Nanobody Binding to Ferrous Iron Transport Protein A

The site on bacterial ferrous iron transport protein A posed a mixed chemical problem. A helix and a neighbouring strand offered methionine, alanine, leucine and phenylalanine, interspersed with lysines and arginines. A binder had to cover the nonpolar surface while accommodating long, positively charged side chains.

The target sequence was: MGDGLRSGDGLRSLAVGERASVIGFKEGTKHYRQKLLAMGLTPGAEITVVRVAPLGDPVEIKVRGFSLSLRKDEADALKIERLAP

The starting nanobody was: DVQLVESGGGLVQPGGSLRLSCAASGRTSSIYSMGWFRQAPGKEREFVVAINWEGETFDAVSLEGRFTISRDNAKNTVYLQINSLRPEDTAVYYCASLVRRPYSSSGGYSFDLYWGQGTLVTVSS

Backbone model:
């Protein structure tokens, strides 16, 4: 099972400062997948959570050296794997 | 509020090369990335390659390096160089632009994906 974490869990379960790798996209989310790919959230990309709004929407992340904000449905479409500190 | 115009599609033989262009106009200062998707008949539109505002490129059409994006910042234009064309590359190629859109009430942002009309690439012997 690797890290003991739920594989493919949503980005919104991460704390500020946590790092993760994009491993794919949830089924049934192809519209959000297109947007996420255009944002640079391709499999293997490393992300870091920078800020989470009080209700978990949006989530600000850093990827490929730049920051972007994801709405709840966009964030929930990502499958991620948490990276060790 | 962003318009995208593709050009450069056409009929090519297998093994050939083609360069597609996409010019952006309108509110181009809000563009975060531009890129290319393609859609073959009866298939879902699939991601090919994109370039962000800092010049980093990322692709999903894997391992072969046949699809290369470049950007002319002064013209808000991206190019897709397609080499070693194969019949399975036949598709309508769509330029896409990810544009920052202000969130209405709190000053945050969302992103919208804008599309061109597409340009047909046909690879046939």
């Amino acid at each position: 099972m690797g890290d003991g974490l739920r594989s493919g869990d949503g980005l919104r379960s991460l704390a500020v400062g946590e790092r993760a790798s994009v491993i794919g996209f949830k089924e049934g989310t192809k519209h959000y997948r297109q947007k996420l790919l255009a944002m640079g959230l391709t499999p293997g990309a490393e992300i870091t959570v920078v800020r989470v709004a009080p209700l978990g929407d949006p989530v600000e992340i850093k990827v490929r050296g730049f920051s972007l904000s994801l709405r709840k449905d966009e964030a929930d479409a990502l499958k991620i794997e948490r990276l060790a500190p | 509020d962003v318009q995208l115009v593709e050009s450069g599609g056409g009929l090519v033989q297998p093994g050939g090369s083609l360069r597609l262009s996409c010019a952006a106009s309108g509110r181009t200062s809000s563009i975060y990335s531009m890129g290319w998707f393609r859609q073959a008949p009866g298939k879902e539109r699939e991601f090919v390659v994109a370039i962000n505002w800092e010049g980093e490129t990322f692709d999903a059409v894997s391992l072969e390096g046949r699809f290369t994006i470049s950007r002319d910042n002064a013209k808000n234009t991206v190019y897709l160089q397609i080499n070693s064309l194969r019949p399975e590359d036949t598709a309508v190629y769509y330029c896409a632009s990810l544009v920052r859109r202000p969130y209405s009430s709190s000053g945050g942002y969302s992103f919208d994906l804008y599309w061109g009309q597409g340009t047909l690439v046909t690879v046939s012997s």

Residues were numbered sequentially along each chain, without an antibody numbering scheme. All structures and binding outcomes were computed, not measured. Each design was made from, and compared with, the best one so far, called the template. Mutations always refer to the binder.

At the outset, the binder's framework residues F37, F47 and W115 lay against the target helix, and its E44 formed a salt bridge with target R33. The binder loops CDR1, CDR2 and CDR3 reached the helix and the surface around target R64, F66, L68 and R71.

Per the model, L98G in CDR3 probably enhanced recognition of the target. The leucine had rested against target A38 and M39, whereas glycine only grazed M39. A gain from less contact suggested that leucine had fitted awkwardly. This design became the template.

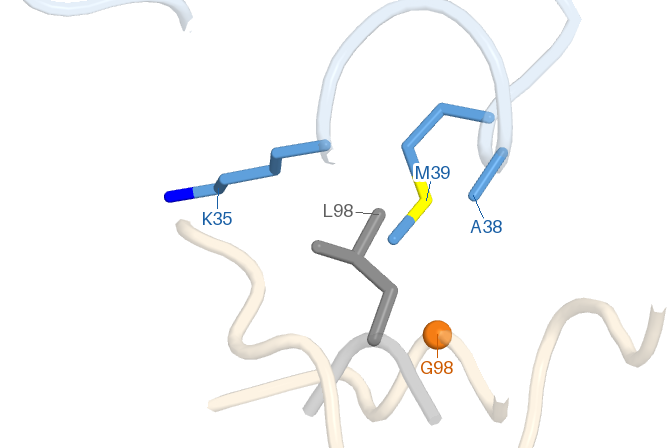
L98G beside target K35, A38 and M39, with the old side chain in gray, the new residue in orange and target residues in blue. Each close-up shows one of several predicted models, with close polar atoms joined by dashes; the discussion ignores those that don't recur across predictions.

For the F111L and L113F variant, predicted binding deteriorated sharply. In CDR3, F111 had covered target M39 and L68 and made a backbone hydrogen bond to target K35, while L113 lay along target Q34 and K35. No reliable complex emerged. Moving the aromatic ring may have left a gap at one position and crowding at the other.

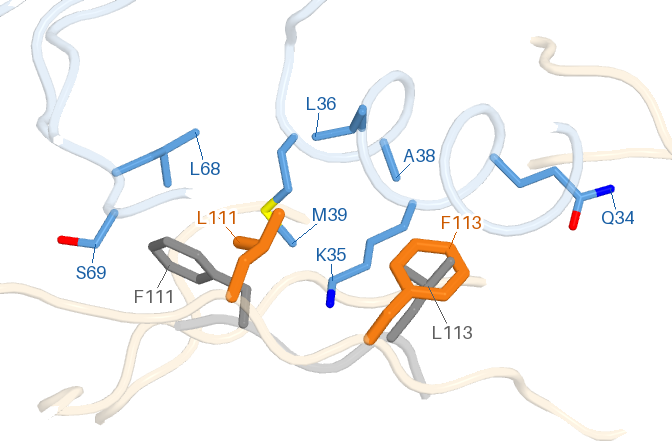
F111L and L113F near target Q34, K35, M39 and L68.

Relative to the template, E54N in CDR2 made the modelled interaction weaker. Glutamate had no stable partner, asparagine brushed target R64, and binder F111 gained contact with target F66. These contacts did not explain the decline, though losing a negative charge near a basic surface may have contributed.

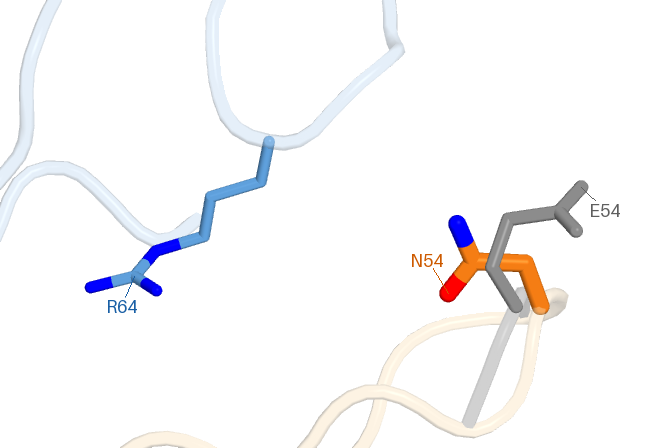
E54N near target R64.

Per the model, F111Y probably impaired recognition severely. Tyrosine kept the backbone hydrogen bond to target K35 and the contacts with target M39 and L68, but the binder shifted and its Y103 came away from target R71. In this template, the added hydroxyl apparently could not be housed without moving the binder.

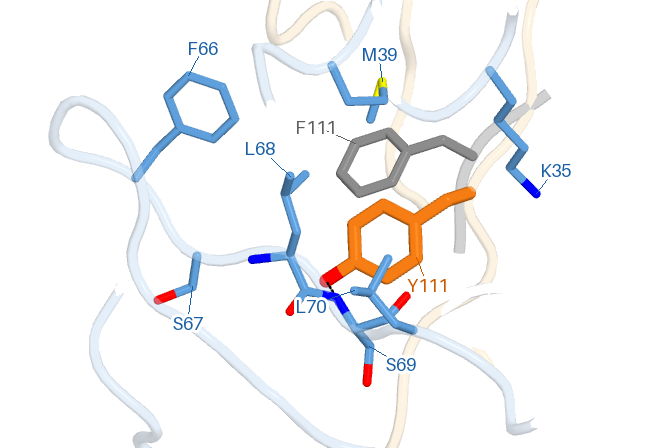
F111Y among target K35, M39, L68 and S69.

For the Y103N and L113N variant, computed binding fell steeply. These CDR3 residues had lain against target R71 and against target Q34 and K35, respectively, and the variant found no dependable placement. Short, polar asparagines plausibly covered those long side chains poorly, but the two effects could not be separated.

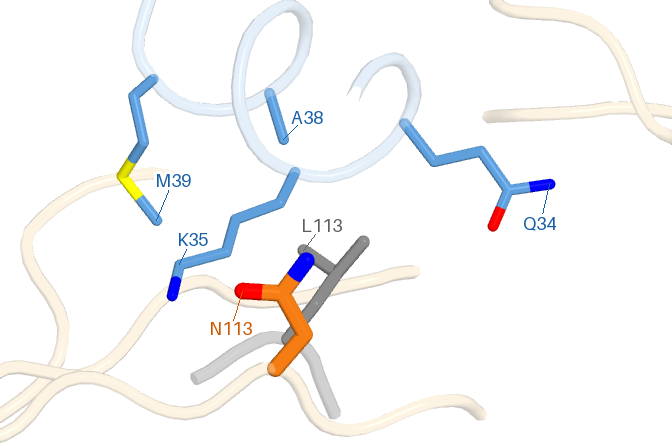
L113N near target Q34, K35 and A38, with the variant overlaid on the earlier design's pose.

Relative to the template, S33L with F58R made the predicted interaction much weaker. S33 in CDR1 had hydrogen-bonded to the backbone of target A38, and F58 in CDR2 had spread over target A38, M39, G40, T42 and R64. The binding geometry became uncertain. Leucine could not make that hydrogen bond, and arginine would have brought a like charge toward target R64.

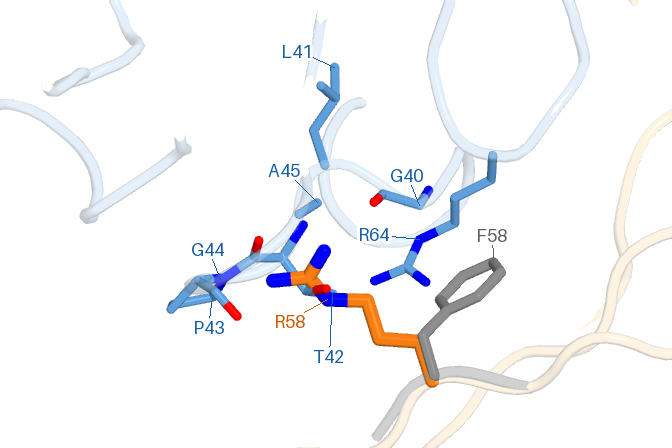
F58R near target G40, T42 and R64, with the variant overlaid on the earlier design's pose.

Per the model, F58T with F111L probably impaired recognition greatly. Both phenylalanines had touched target M39, and without them no convincing complex formed. The smaller side chains presumably left nonpolar surface uncovered, although neither mutation was tested alone.

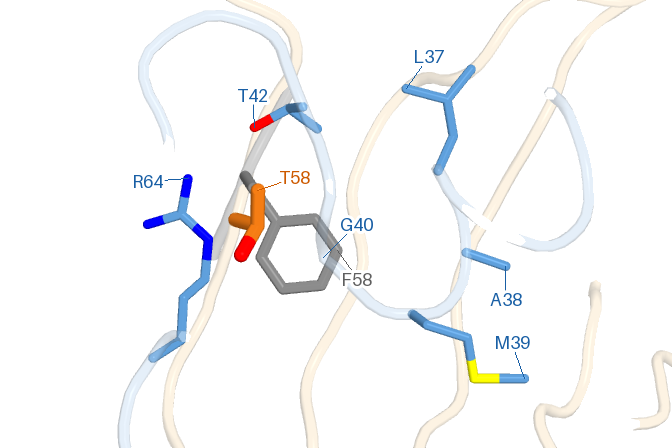
F58T near target A38, M39, G40, T42 and R64.

For the L113M variant, binding was predicted to deteriorate. Methionine traded leucine's contact with target Q34 for target A38 while keeping K35, and binder F47 lost target T42. Branched leucine seemed to suit this stretch of helix better than a flexible, unbranched chain.

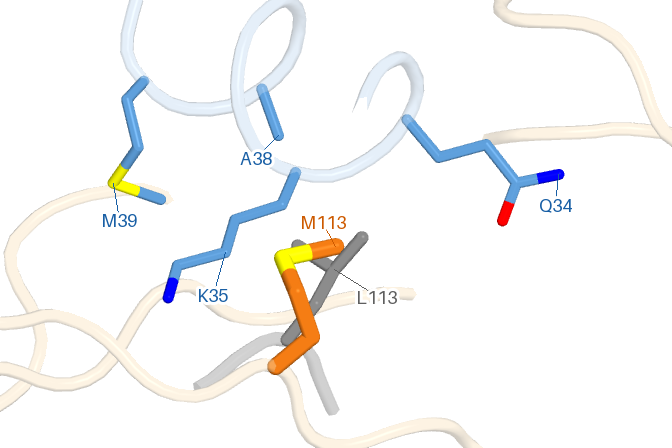
L113M beside target Q34, K35 and A38.

Relative to the template, S33R made the modelled interaction far weaker. Serine's hydrogen bond to the backbone of target A38 gave way to a complex with no trustworthy arrangement. A long, charged side chain probably could not fit so close to the helix. The template still carried only L98G.

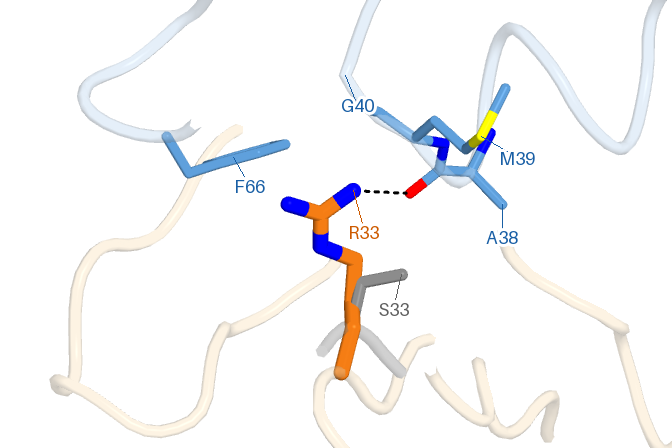
S33R near target A38, M39, G40 and F66.

Per the model, G98I with F111Y probably enhanced recognition. Isoleucine nestled against target K35, A38 and M39, where glycine had hardly reached. Tyrosine kept phenylalanine's contacts and added target S69, and binder Y32 gained target L68. Since F111Y had fared badly beside G98, its effect evidently depended on position 98. Isoleucine, which branches nearer the backbone than leucine, may have steadied the loop while fitting the helix. Both mutations entered the template.

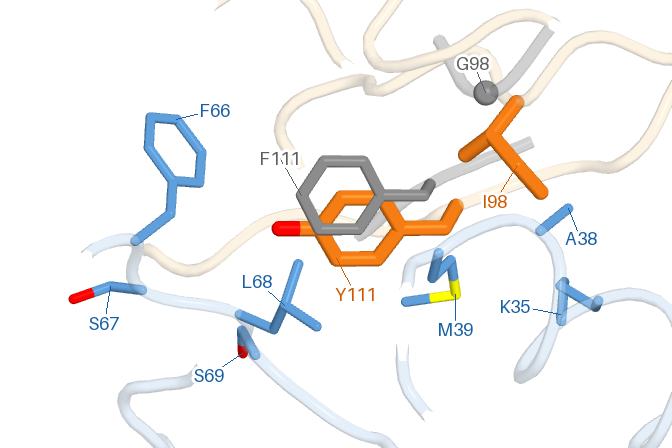
G98I and F111Y among target K35, A38, M39, L68 and S69.

For the Y32F and G108V variant, predicted binding persisted essentially unchanged. In CDR1, phenylalanine met target M39, F66 and L68 just as tyrosine had, suggesting that the hydroxyl was dispensable. In CDR3, G108 had skimmed target S69, and valine instead met target P58, which binder S106 lost. Neither mutation was kept.

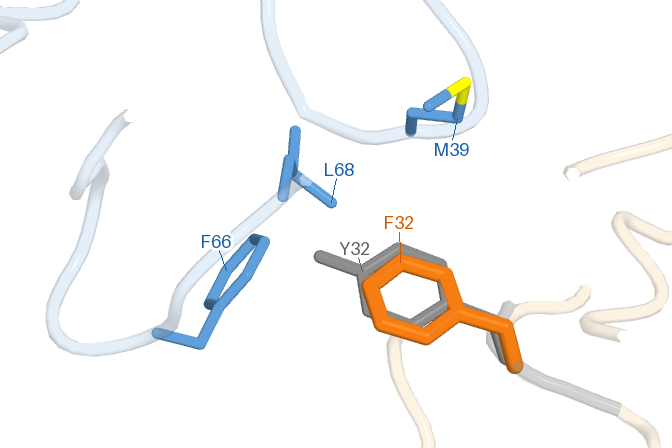
Y32F against target M39, F66 and L68.

Relative to the template, E56Q with S110T left the computed interaction about equally strong. In CDR2, glutamine kept glutamate's contact with target R64, hydrogen-bonded to its backbone and reached target F66. In CDR3, threonine touched target R71, where serine had lacked a steady partner. The new contacts may merely have offset the lost charge, and the template stayed as it was.

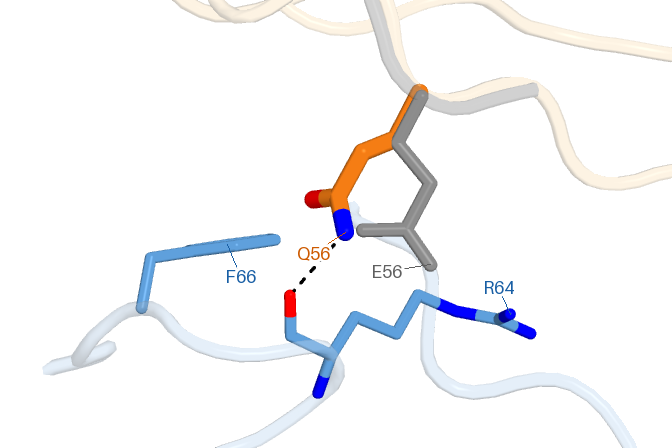
E56Q beside target R64 and F66.

Per the model, E54I with G108N probably left recognition intact. Binder E54 touched target F66 in this template, and isoleucine did likewise. Asparagine, like valine before it, left target S69 and took over target P58 from binder S106. This looked like an even exchange of contacts, and it was not carried forward.

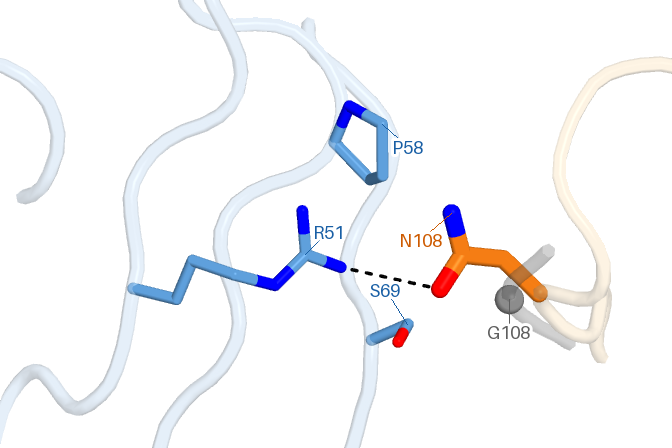
G108N near target R51, P58 and S69.

For the W53S and E56Y variant, modelled binding improved. Serine gave up tryptophan's contact with target F66, while tyrosine extended position 56 from target R64 alone to R64, G65 and F66. Binder Y32 lost target M39. An aromatic ring can lie against both arginine and phenylalanine, so moving the ring within CDR2 may have covered this patch better. The mutations were not separated, and both joined the template.

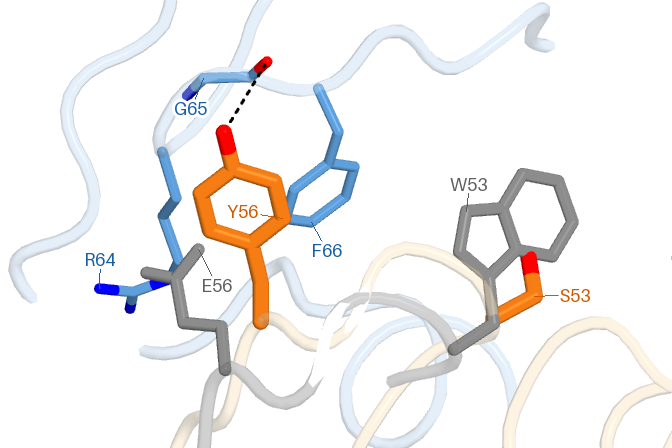
W53S and E56Y near target R64, G65 and F66.

Relative to the template, S105Y in CDR3 made the predicted interaction neither stronger nor weaker. Neither residue had lasting contact with the target, so the ring probably faced solvent. It was not retained.

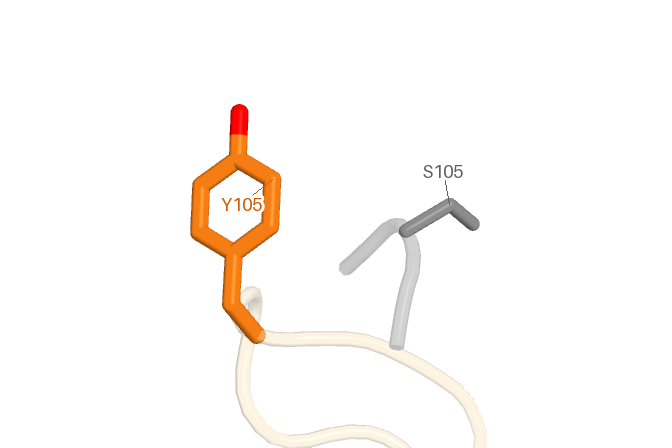
S105Y with the old binder overlaid on the new pose and no target residue close enough to draw.

Per the model, S33K probably impaired recognition severely. Lysine lay against target M39 and F66 but forfeited the hydrogen bond to the backbone of target A38, and binder Y56 lost target G65. Placing a charge against nonpolar surface was likely costly. As with arginine, the position appeared to need something small.

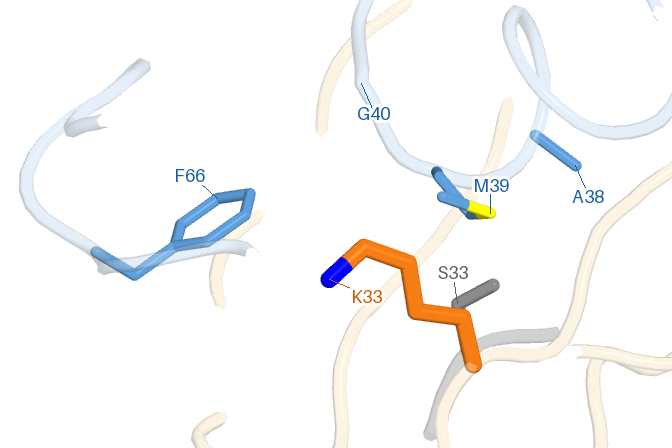
S33K among target A38, M39, G40 and F66.

For the Y103F variant, binding was expected to remain about the same. Phenylalanine still lay against target R71 but lacked tyrosine's hydrogen bond to it, suggesting that the ring mattered more than the hydroxyl. The template kept Y103.

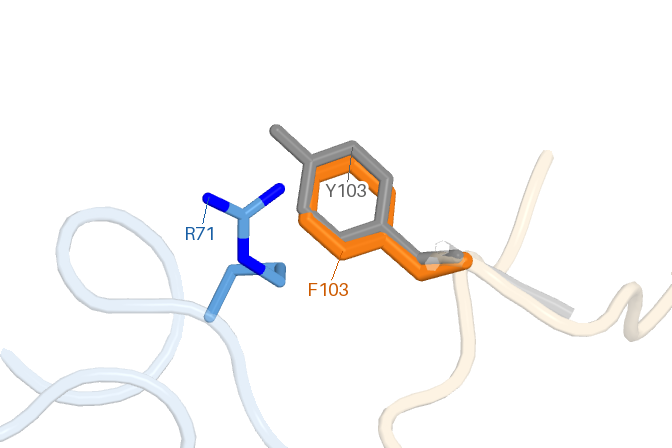
Y103F beside target R71.

Relative to the template, S105Y with S106N left the modelled interaction much as it was. Position 105 again had no steady partner. S106 had only grazed target P58, whereas asparagine sat against it and hydrogen-bonded to the backbone of target D57. An exposed hydrogen bond competes with water, which may explain the lack of gain. Neither mutation was adopted.

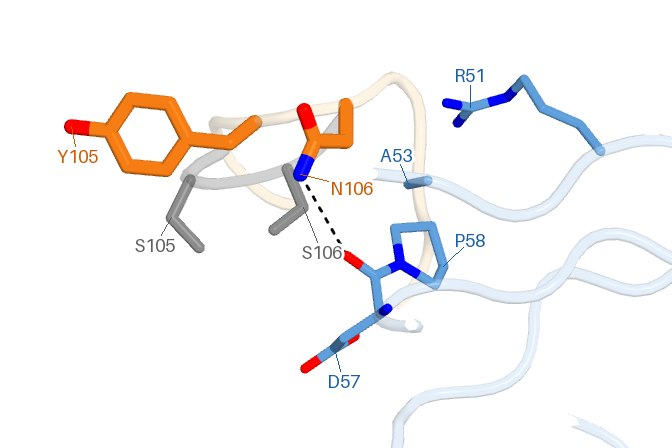
S105Y and S106N near target D57 and P58.

Per the model, Y56M with Y111F probably impaired recognition. Methionine only brushed target R64 and F66 and lost G65. Phenylalanine kept target K35, M39 and L68 but lacked the hydrogen bond that Y111 made to the backbone of target S69 in this template. Binder F58 also lost target A38 and M39, while binder Y32 regained M39. Either mutation could have caused the decline, and the template kept both tyrosines.

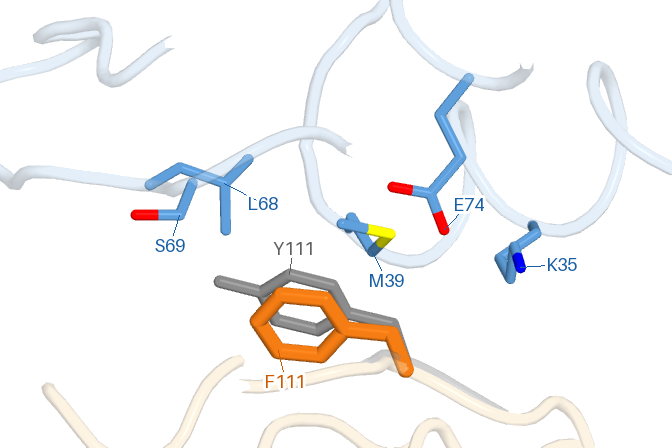
Y111F among target K35, M39, L68 and S69.

The best design overall carried W53S, E56Y, L98I and F111Y. It was predicted to bind far better than the starting nanobody, and its interface was modelled with confidence.

Its sequence was: DVQLVESGGGLVQPGGSLRLSCAASGRTSSIYSMGWFRQAPGKEREFVVAINSEGYTFDAVSLEGRFTISRDNAKNTVYLQINSLRPEDTAVYYCASIVRRPYSSSGGYSYDLYWGQGTLVTVSS

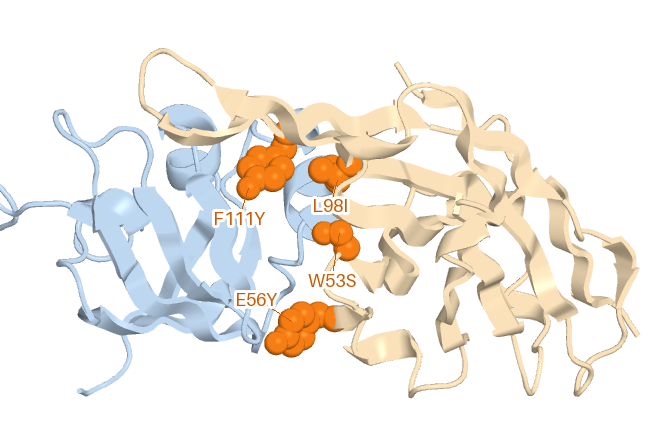
The final complex, with the target in pale blue, the binder in pale orange and side chains differing from the start as orange spheres.

The predictions favored close, mostly nonpolar coverage of the target helix around K35, A38 and M39. On the binder, this meant a small serine at 33 bonding to the target backbone, leucine at 113, and isoleucine at 98 paired with tyrosine at 111. They also favored aromatic rings facing the target's arginines: binder F58 and Y56, the latter together with S53, at target R64 and F66, and tyrosine or phenylalanine at binder 103 against target R71. Binder F37, F47 and W115 lined the helix, and binder E44 paired with target K30 and R33, but these were never varied.

Changes tried at binder 105, 106, 108 and 110 brought no predicted gain. The predictions argued against long, basic residues at binder 33, methionine at 113, asparagine at 54, tyrosine at 111 alongside glycine at 98, and combinations that stripped the rings from 58, 103 or 111.